# Nanobody substitutions against a Poribacteria HTH luxR-type domain-containing protein

Target sequence: MPKRVSAKQLLTACRMSFDGKSNREIANALDFSETTVSNWRKLDIWQEFEAELIDAYKQKVLNLESVTPS

Starting nanobody, numbered sequentially along the chain: QVQLQESGGGLVQAGGSLRLTCALSERDEDLDVLGWFRQPPGKEREFVASLYWTTLITHYTDSVKGRFTISRDNAENTLYLQMNSLKTEDTAVYYCAATASINFRDPGEIDYWGQGTQVTVSS

Here is the predicted structure of the unmutated complex.
Amino acid sequence: MPKRVSAKQLLTACRMSFDGKSNREIANALDFSETTVSNWRKLDIWQEFEAELIDAYKQKVLNLESVTPS
Amino acid sequence: QVQLQESGGGLVQAGGSLRLTCALSERDEDLDVLGWFRQPPGKEREFVASLYWTTLITHYTDSVKGRFTISRDNAENTLYLQMNSLKTEDTAVYYCAATASINFRDPGEIDYWGQGTQVTVSS
């Protein structure tokens, strides 16, 4: 019976998903079941992590479009 | 072993401000959730605020929203709690805490505690 959910592993899984990895790929990489990964996606904190990753990606794209001569 | 040392507590009038500091002896990358609890006189320790170190996602108990701000300085291995518009009911011993768990609000999920710093808000 799982006692607690690791914040680091959850964030790692969320980053892999954001990068296009499947639940199977994530489960294999982190040594969990696909069911565990599917349940993680349902957590409110997972959705908060996704939102932060999206925001960080948007900032990276905006910075790349801004050219500063040196 | 990481050690957490709080400072910045003291006596302040209602409506005033204090900034608590929690110095981490080292960064443990597995301890990604850090924050603050408080223990008011005669009450149990209660959640105040938390911060995910890597993403900067923050959460607050309802009674402090808009008045308290949790933050960190990665270069200094330091966590802060800026407390504004202080009320007498904010009087408590404030504890810095760290955990690997997403369940920071549960004191039983906390891996490390600081020693506490007293905050007293007088009317």
């Amino acid at each position: 019976m799982p006692k607690r959910v690791s914040a680091k592993q959850l964030l790692t899984a969320c980053r892999m998903s954001f990068d296009g990895k499947s639940n199977r790929e994530i489960a294999n990489a982190l040594d969990f079941s696909e069911t565990t990964v599917s349940n993680w996606r349902k957590l409110d904190i997972w959705q908060e992590f996704e939102a932060e990753l999206i925001d960080a990606y948007k900032q990276k794209v905006l910075n790349l479009e801004s050219v500063t001569p040196s | 072993q990481v050690q957490l040392q709080e400072s910045g507590g003291g006596l302040v009038q209602a409506g005033g401000s204090l900034r608590l500091t929690c110095a981490l002896s080292e960064r443990d990358e597995d301890l990604d959730v850090l924050g603050w609890f408080r223990q008011p006189p005669g009450k149990e320790r209660e959640f105040v605020a938390s911060l995910y170190w890597t993403t900067l996602i923050t959460h607050y108990t309802d009674s402090v929203k808009g008045r308290f701000t949790i933050s960190r300085d990665n270069a200094e291995n330091t966590l802060y709690l800026q407390m504004n518009s202080l009320k007498t009911e904010d009087t408590a011993v404030y504890y810095c805490a760290a955990t690997a768990s997403i369940n920071f609000r549960d004191p039983g999920e906390i891996d490390y505690w600081g020693q506490g710093t007293q905050v007293t808000v007088s009317s």

All structures and binding effects described here were predicted by computation, not measured.

## S101Y/I102F/E109W

Predicted binding with S101Y/I102F/E109W worsened relative to the starting design. In the binder's CDR3, Ser101 and Glu109 had rested against target Arg4, while Ile102 made a backbone hydrogen bond to target Val5 and nestled among Val5, Ala7, Leu10 and Ile45. The aromatic replacements may have crowded this region, but the variant could not be placed reliably.

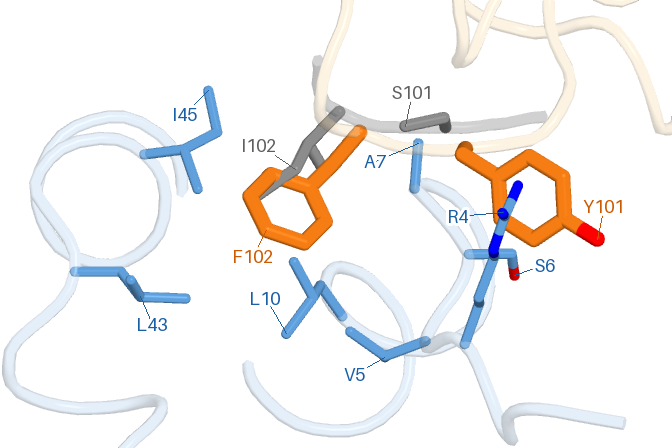
I102F and S101Y near target Arg4, Val5 and Leu10, with old side chains gray, new ones orange and target residues blue. Throughout, dashed lines are the polar contacts of just the one model drawn; the discussion ignores those that don't recur across predictions.

## I57L/E109R

I57L/E109R sharply reduced modelled engagement, leaving no dependable complex. Binder Ile57, in CDR2, had lain against target Glu48, Phe49 and Glu52. Leucine moved the side-chain branch at that site, while arginine at 109 put a positive charge near target Arg4, a plausible source of repulsion.

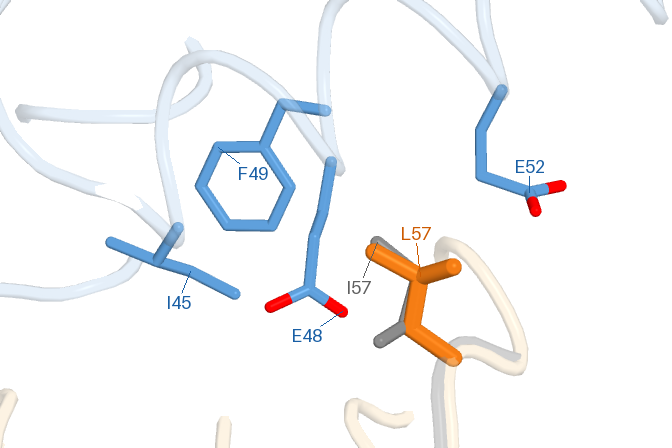
I57L overlaid on the earlier pose, beside target Ile45, Glu48, Phe49 and Glu52.

## A100Y/D111Y

With A100Y/D111Y, the binder was predicted to bind far less tightly, and its position became uncertain. In CDR3, Ala100 had shared a backbone hydrogen bond with target Ala7, and Asp111 had formed a salt bridge with target Arg4. The tyrosines added bulk and removed that negative charge, either of which could have mattered.

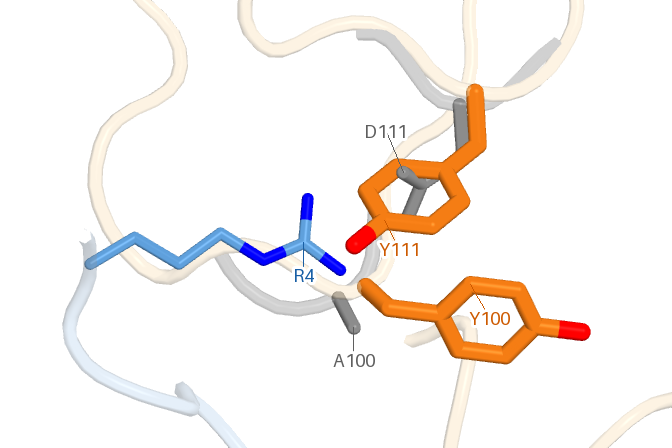
A100Y and D111Y overlaid on the earlier pose, with target Arg4.

## Y52I/I57R/T99Y

The Y52I/I57R/T99Y variant was expected to bind much more weakly than the running best. Binder Tyr52 in CDR2 had covered target Ala7, Ile45 and Phe49, whereas Thr99 in CDR3 only grazed target Arg4. No reliable pose emerged. Losing the ring at 52 and placing a charge at 57 may have disrupted the nonpolar contact around target Phe49.

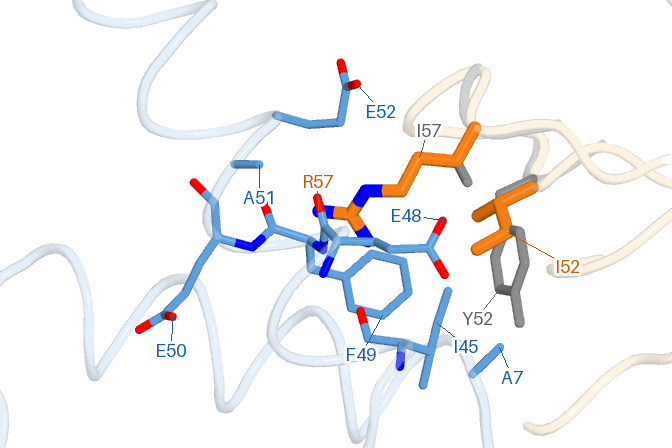
I57R and Y52I overlaid on the earlier pose, near target Ala7, Ile45, Glu48 and Phe49.

## Y52W/S101L

As a result of Y52W/S101L, predicted affinity rose, and this variant became the running best. The binder's larger Trp52 ring kept contact with target Ala7 and Ile45 and reached Leu11 in place of Phe49. Binder Leu101 only brushed target Arg4, Val5 and Ala7.

Nearby, binder Glu109 traded its packing against target Arg4 for a salt bridge, while Ile102 lost its backbone bond to target Val5 and its contact with Ile45. With gains and losses mixed, neither substitution could be credited alone.

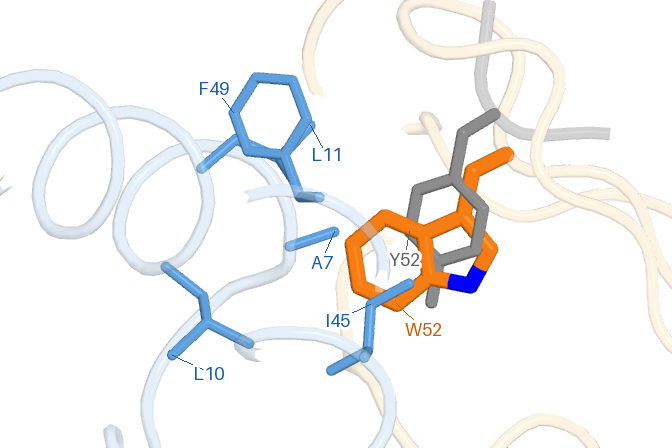
Y52W among target Ala7, Leu10, Leu11, Ile45 and Phe49.

## D32L/H59Y/L101I

For D32L/H59Y/L101I, the predicted outcome was a large loss of affinity, with no trustworthy binding geometry. Binder His59 in CDR2 had hydrogen-bonded to target Glu48 and lain against it. Asp32 in CDR1 had only skimmed target Ala7 and Leu11, and Leu101 was similarly peripheral. These contacts did not reveal which change was costly.

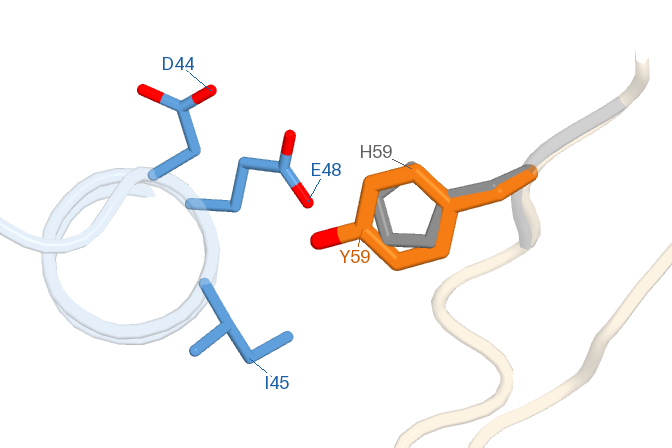
H59Y overlaid on the earlier pose, beside target Asp44, Ile45 and Glu48.

## T55K/E109D

Computed binding with T55K/E109D worsened greatly, and the binder had no clear placement. Its CDR2 residue Thr55 had sat against target Leu11 and Phe49, a nonpolar surface probably ill suited to lysine. Aspartate at 109 kept the charge but shortened the side chain that had formed a salt bridge with target Arg4.

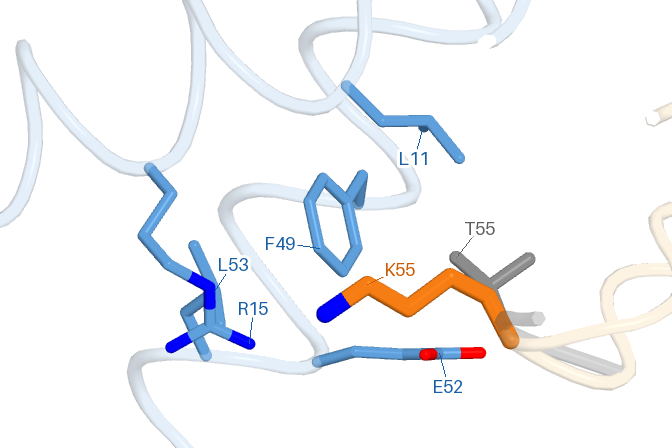
T55K overlaid on the earlier pose, near target Leu11, Arg15 and Phe49.

## T54R/T55F/L101I

T54R/T55F/L101I cut predicted engagement far below the running best. Binder Thr54 had made only glancing contact with target Leu11. Phenylalanine at 55 was a chemical match for target Leu11 and Phe49, but may have been too large, especially beside a new arginine. The modelled complex was too uncertain to confirm this.

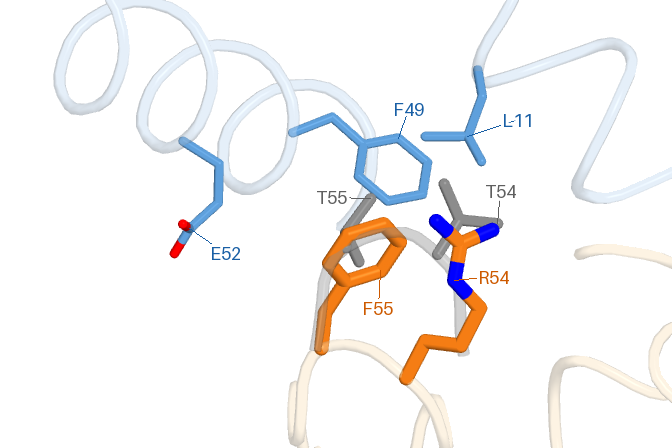
T55F and T54R near target Leu11, Phe49 and Glu52.

## T55Y/E109Y

With T55Y/E109Y, the binder appeared in the prediction to bind much less tightly and found no well-defined position. Another ring had replaced the compact binder Thr55 against target Leu11 and Phe49. Tyrosine at 109 also lacked the charge for a salt bridge with target Arg4, so crowding and lost attraction were both possible causes.

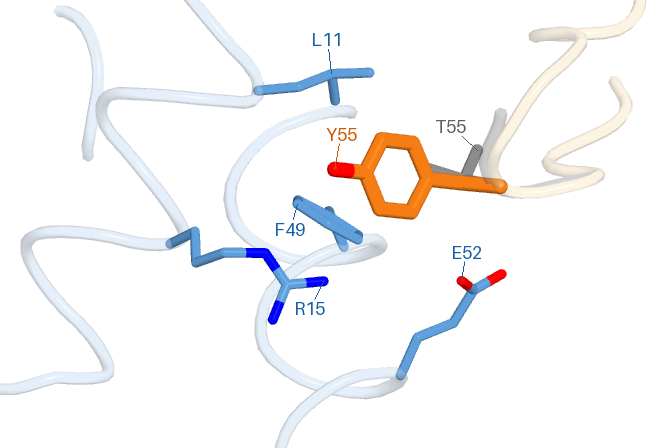
T55Y overlaid on the earlier pose, beside target Leu11, Arg15 and Phe49.

## D30N/W52F/I57G

The D30N/W52F/I57G variant was expected to bind far more weakly than the running best, and had no credible pose. Asparagine neutralized binder Asp30, the CDR1 salt-bridge partner of target Lys8. Phenylalanine shrank the ring at 52, and glycine deleted the side chain that had spanned target Ile45, Glu48, Phe49 and Glu52. Charge pairing and buried surface probably both suffered.

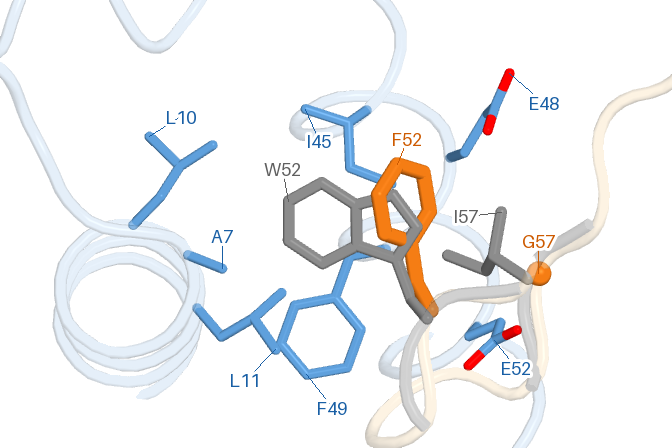
W52F and I57G overlaid on the earlier pose, near target Leu11, Ile45, Glu48 and Phe49.

## T55A/L101E/I102H

As a result of T55A/L101E/I102H, predicted affinity fell steeply, and the binder could not be located with confidence. Alanine offered less surface to target Leu11 and Phe49, and histidine brought polarity to where binder Ile102 had met target Val5, Ala7 and Leu10. Any attraction between binder Glu101 and target Arg4 was apparently insufficient to compensate.

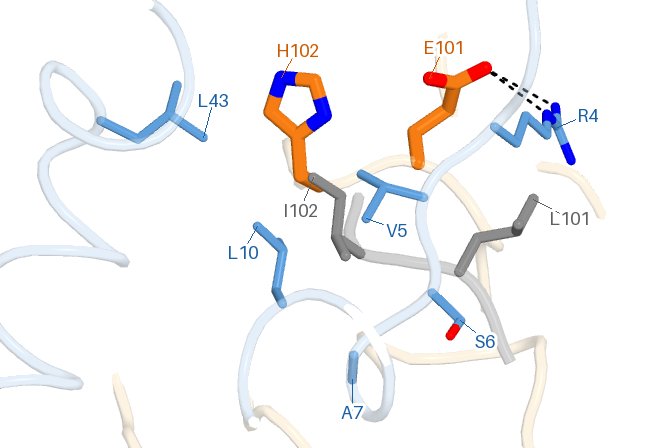
I102H and L101E near target Arg4, Val5, Ala7 and Leu10.

## D32E/W52Y/L101S

For D32E/W52Y/L101S, the predicted outcome was a large gain of affinity, and the variant became the running best. Binder Glu32 pressed against target Ala7 and Leu11, which aspartate had scarcely reached, and Tyr52 now rested on target Ile45. Ser101 settled back against target Arg4. Binder Ile102 recovered its backbone bond to target Val5 and its contact with Ile45, while Glu109 exchanged its Arg4 salt bridge for a backbone hydrogen bond.

The two reversions left D32E as the only difference from the starting design, which this variant also far surpassed in the predictions. Glutamate's extra methylene probably supplied reach toward a nonpolar patch without sacrificing the negative charge near target Lys8.

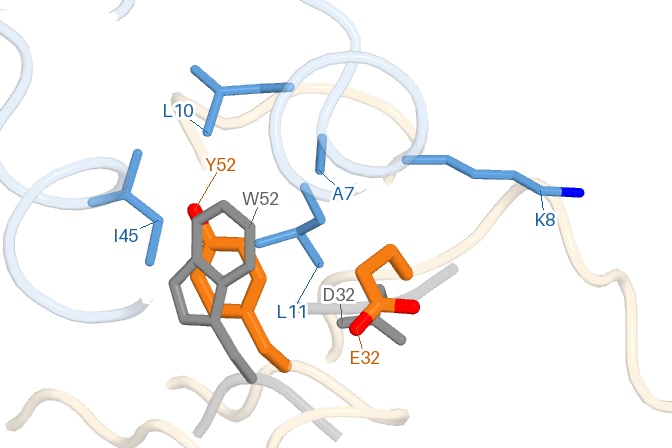
W52Y and D32E beside target Ala7, Lys8, Leu11 and Ile45.

## V33T/S101L

Predicted binding with V33T/S101L deteriorated severely, with no reliable pose. Threonine added a hydroxyl at binder position 33 in CDR1, where valine had lightly touched target Ala7. Leucine replaced the serine lying against target Arg4. S101L had earlier been part of an improvement, so either V33T or the different surrounding residues may have mattered.

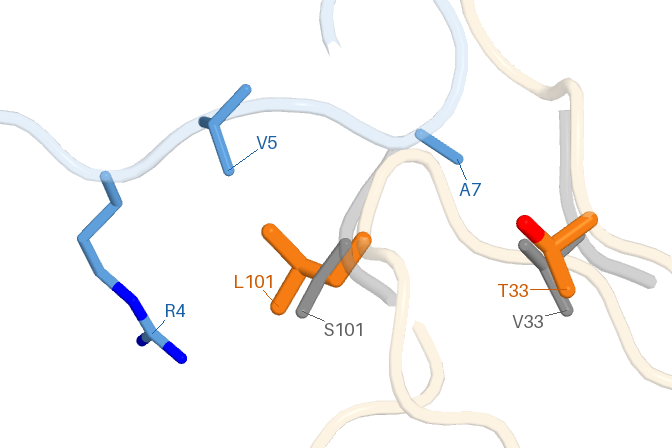
S101L and V33T near target Arg4, Val5 and Ala7.

## I57R/S101M

I57R/S101M greatly reduced computed engagement and left the arrangement of the complex unresolved. Arginine at binder position 57 might have paired with target Glu48 or Glu52, but it replaced a branched hydrocarbon that also met target Ile45 and Phe49. That packing may have mattered more, although the longer methionine beside target Arg4 could have contributed.

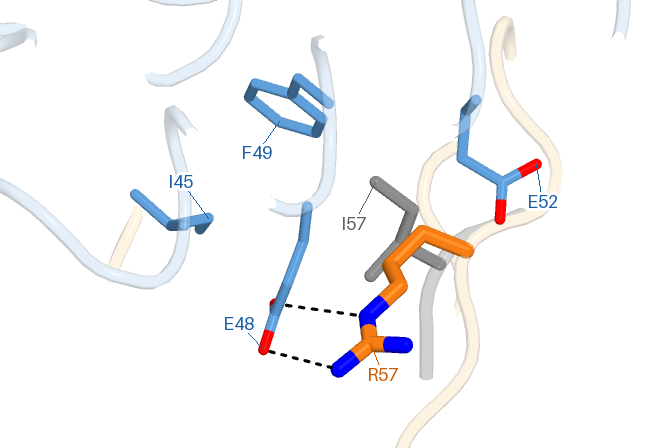
I57R beside target Ile45, Glu48, Phe49 and Glu52.

## Y52V/H59Y/A100Q

With Y52V/H59Y/A100Q, the binder was modelled as binding far less tightly. Binder Tyr59 preserved the hydrogen bond and packing with target Glu48, Gln100 kept the backbone bond to target Ala7, and Glu32 gained contact with target Lys8. However, binder Val52 only grazed target Leu11 and Ile45, and Ile57 lost contact with Ile45. Poorer coverage of target Ile45 was a plausible cause.

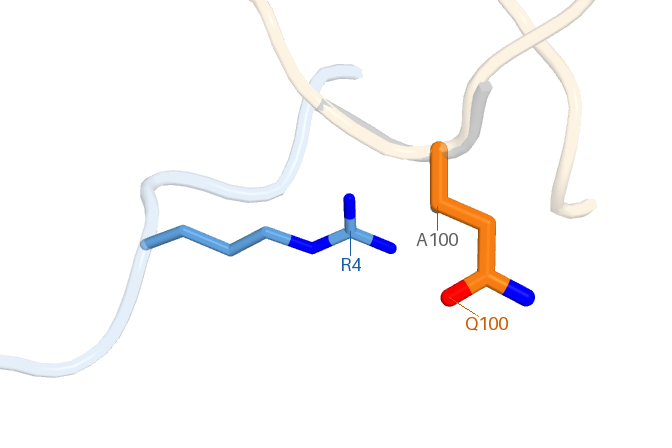
A100Q with target Arg4.

## E29L/E32T/Y52W

The E29L/E32T/Y52W variant was expected to bind much more weakly than the running best. In CDR1, binder Glu29 had formed a salt bridge with target Lys8, which leucine merely brushed. The shorter Thr32 kept contact with target Ala7 but not Leu11. Binder Trp52 again covered target Ala7, Leu11 and Ile45, while Ile57 and Ile102 both lost Ile45. Tryptophan's broader contact apparently could not offset these losses.

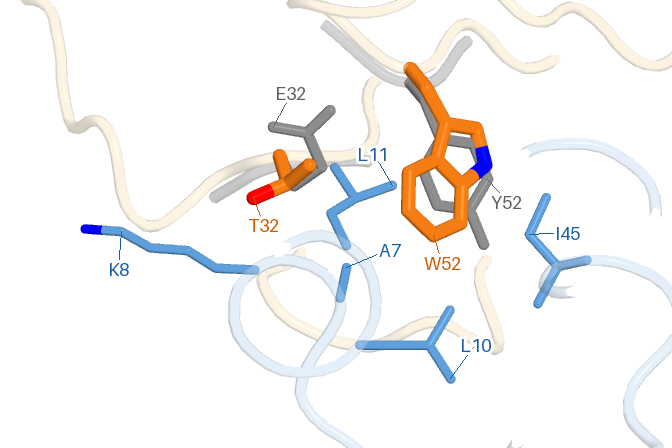
Y52W and E32T near target Ala7, Lys8, Leu11 and Ile45.

## E29D/T54S

As a result of E29D/T54S, predicted affinity was essentially unchanged, and the running best was retained. The shorter binder Asp29 lost the salt bridge and made only slight contact with target Lys8. Ser54, like threonine, just skimmed target Leu11. The bridge from position 29 therefore seemed dispensable, perhaps because binder Asp30 also paired with Lys8.

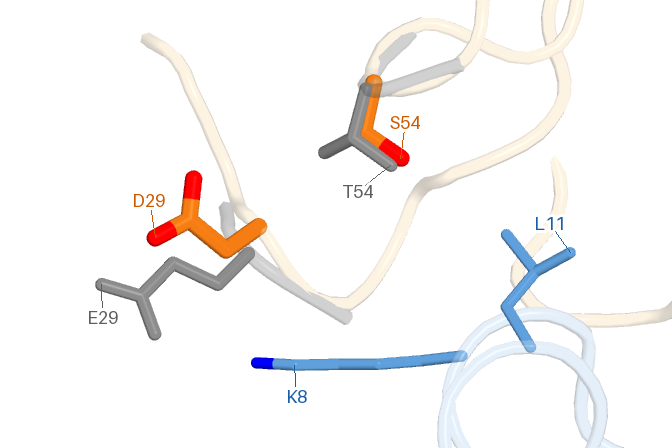
E29D and T54S beside target Lys8 and Leu11.

## Y52S/I57D

For Y52S/I57D, the predicted outcome was a large loss of affinity, without a dependable pose. Serine removed the binder's ring from target Ile45. Aspartate at 57 replaced a nonpolar contact with a negative charge near target Glu48 and Glu52, probably adding repulsion to the lost packing.

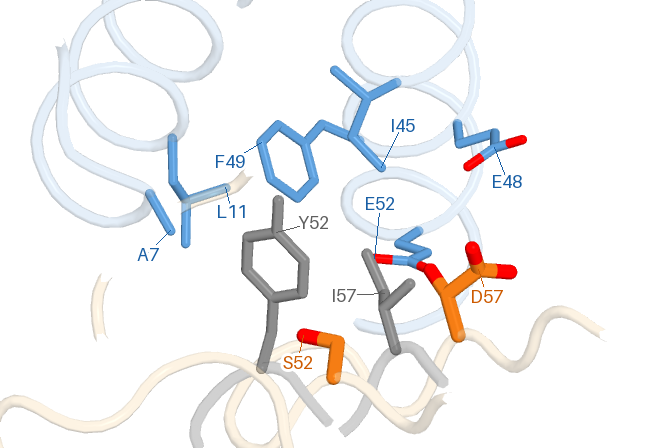
I57D and Y52S overlaid on the earlier pose, near target Ile45, Glu48, Phe49 and Glu52.

## Final design and target preferences

The best design overall came from D32E/W52Y/L101S and differed from the start only by D32E. Its interface was modelled with confidence, and its predicted binding was far better than that of the start.

Final sequence: QVQLQESGGGLVQAGGSLRLTCALSERDEDLEVLGWFRQPPGKEREFVASLYWTTLITHYTDSVKGRFTISRDNAENTLYLQMNSLKTEDTAVYYCAATASINFRDPGEIDYWGQGTQVTVSS

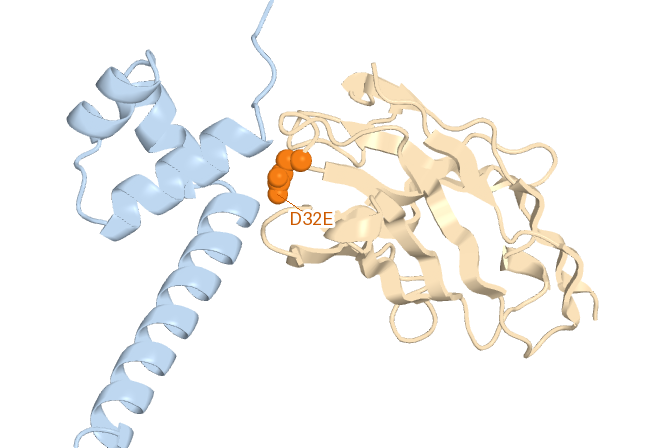
The whole final complex, with the target pale blue, the binder pale orange and the side chain differing from the start as orange spheres.

The predictions favored close-fitting coverage of the target's nonpolar surface. Binder Glu32 reached target Ala7 and Leu11, compact Thr55 met Leu11 and Phe49, and the Tyr52 ring joined the branched Ile57 and Ile102 around target Ile45. Tryptophan at 52 gave mixed results. Binder Ala100 and Ile102 supplied backbone hydrogen bonds to target Ala7 and Val5, and His59 provided a polar partner for target Glu48.

Acidic binder residues suited the target's basic N-terminal region: Asp30 and the seemingly less important Glu29 faced Lys8, while Asp111 and Glu109 lay by Arg4, alongside the small Ser101.

The predictions disfavored variants with bulky or charged residues at binder position 55, small ones at 52, replacements for Ile57 or Ile102, or loss of the acids near target Arg4. Those substitutions always came in combination, so they were cautions rather than isolated effects. The clearest single lesson was that slightly lengthening binder residue 32, with its charge kept, improved predicted binding.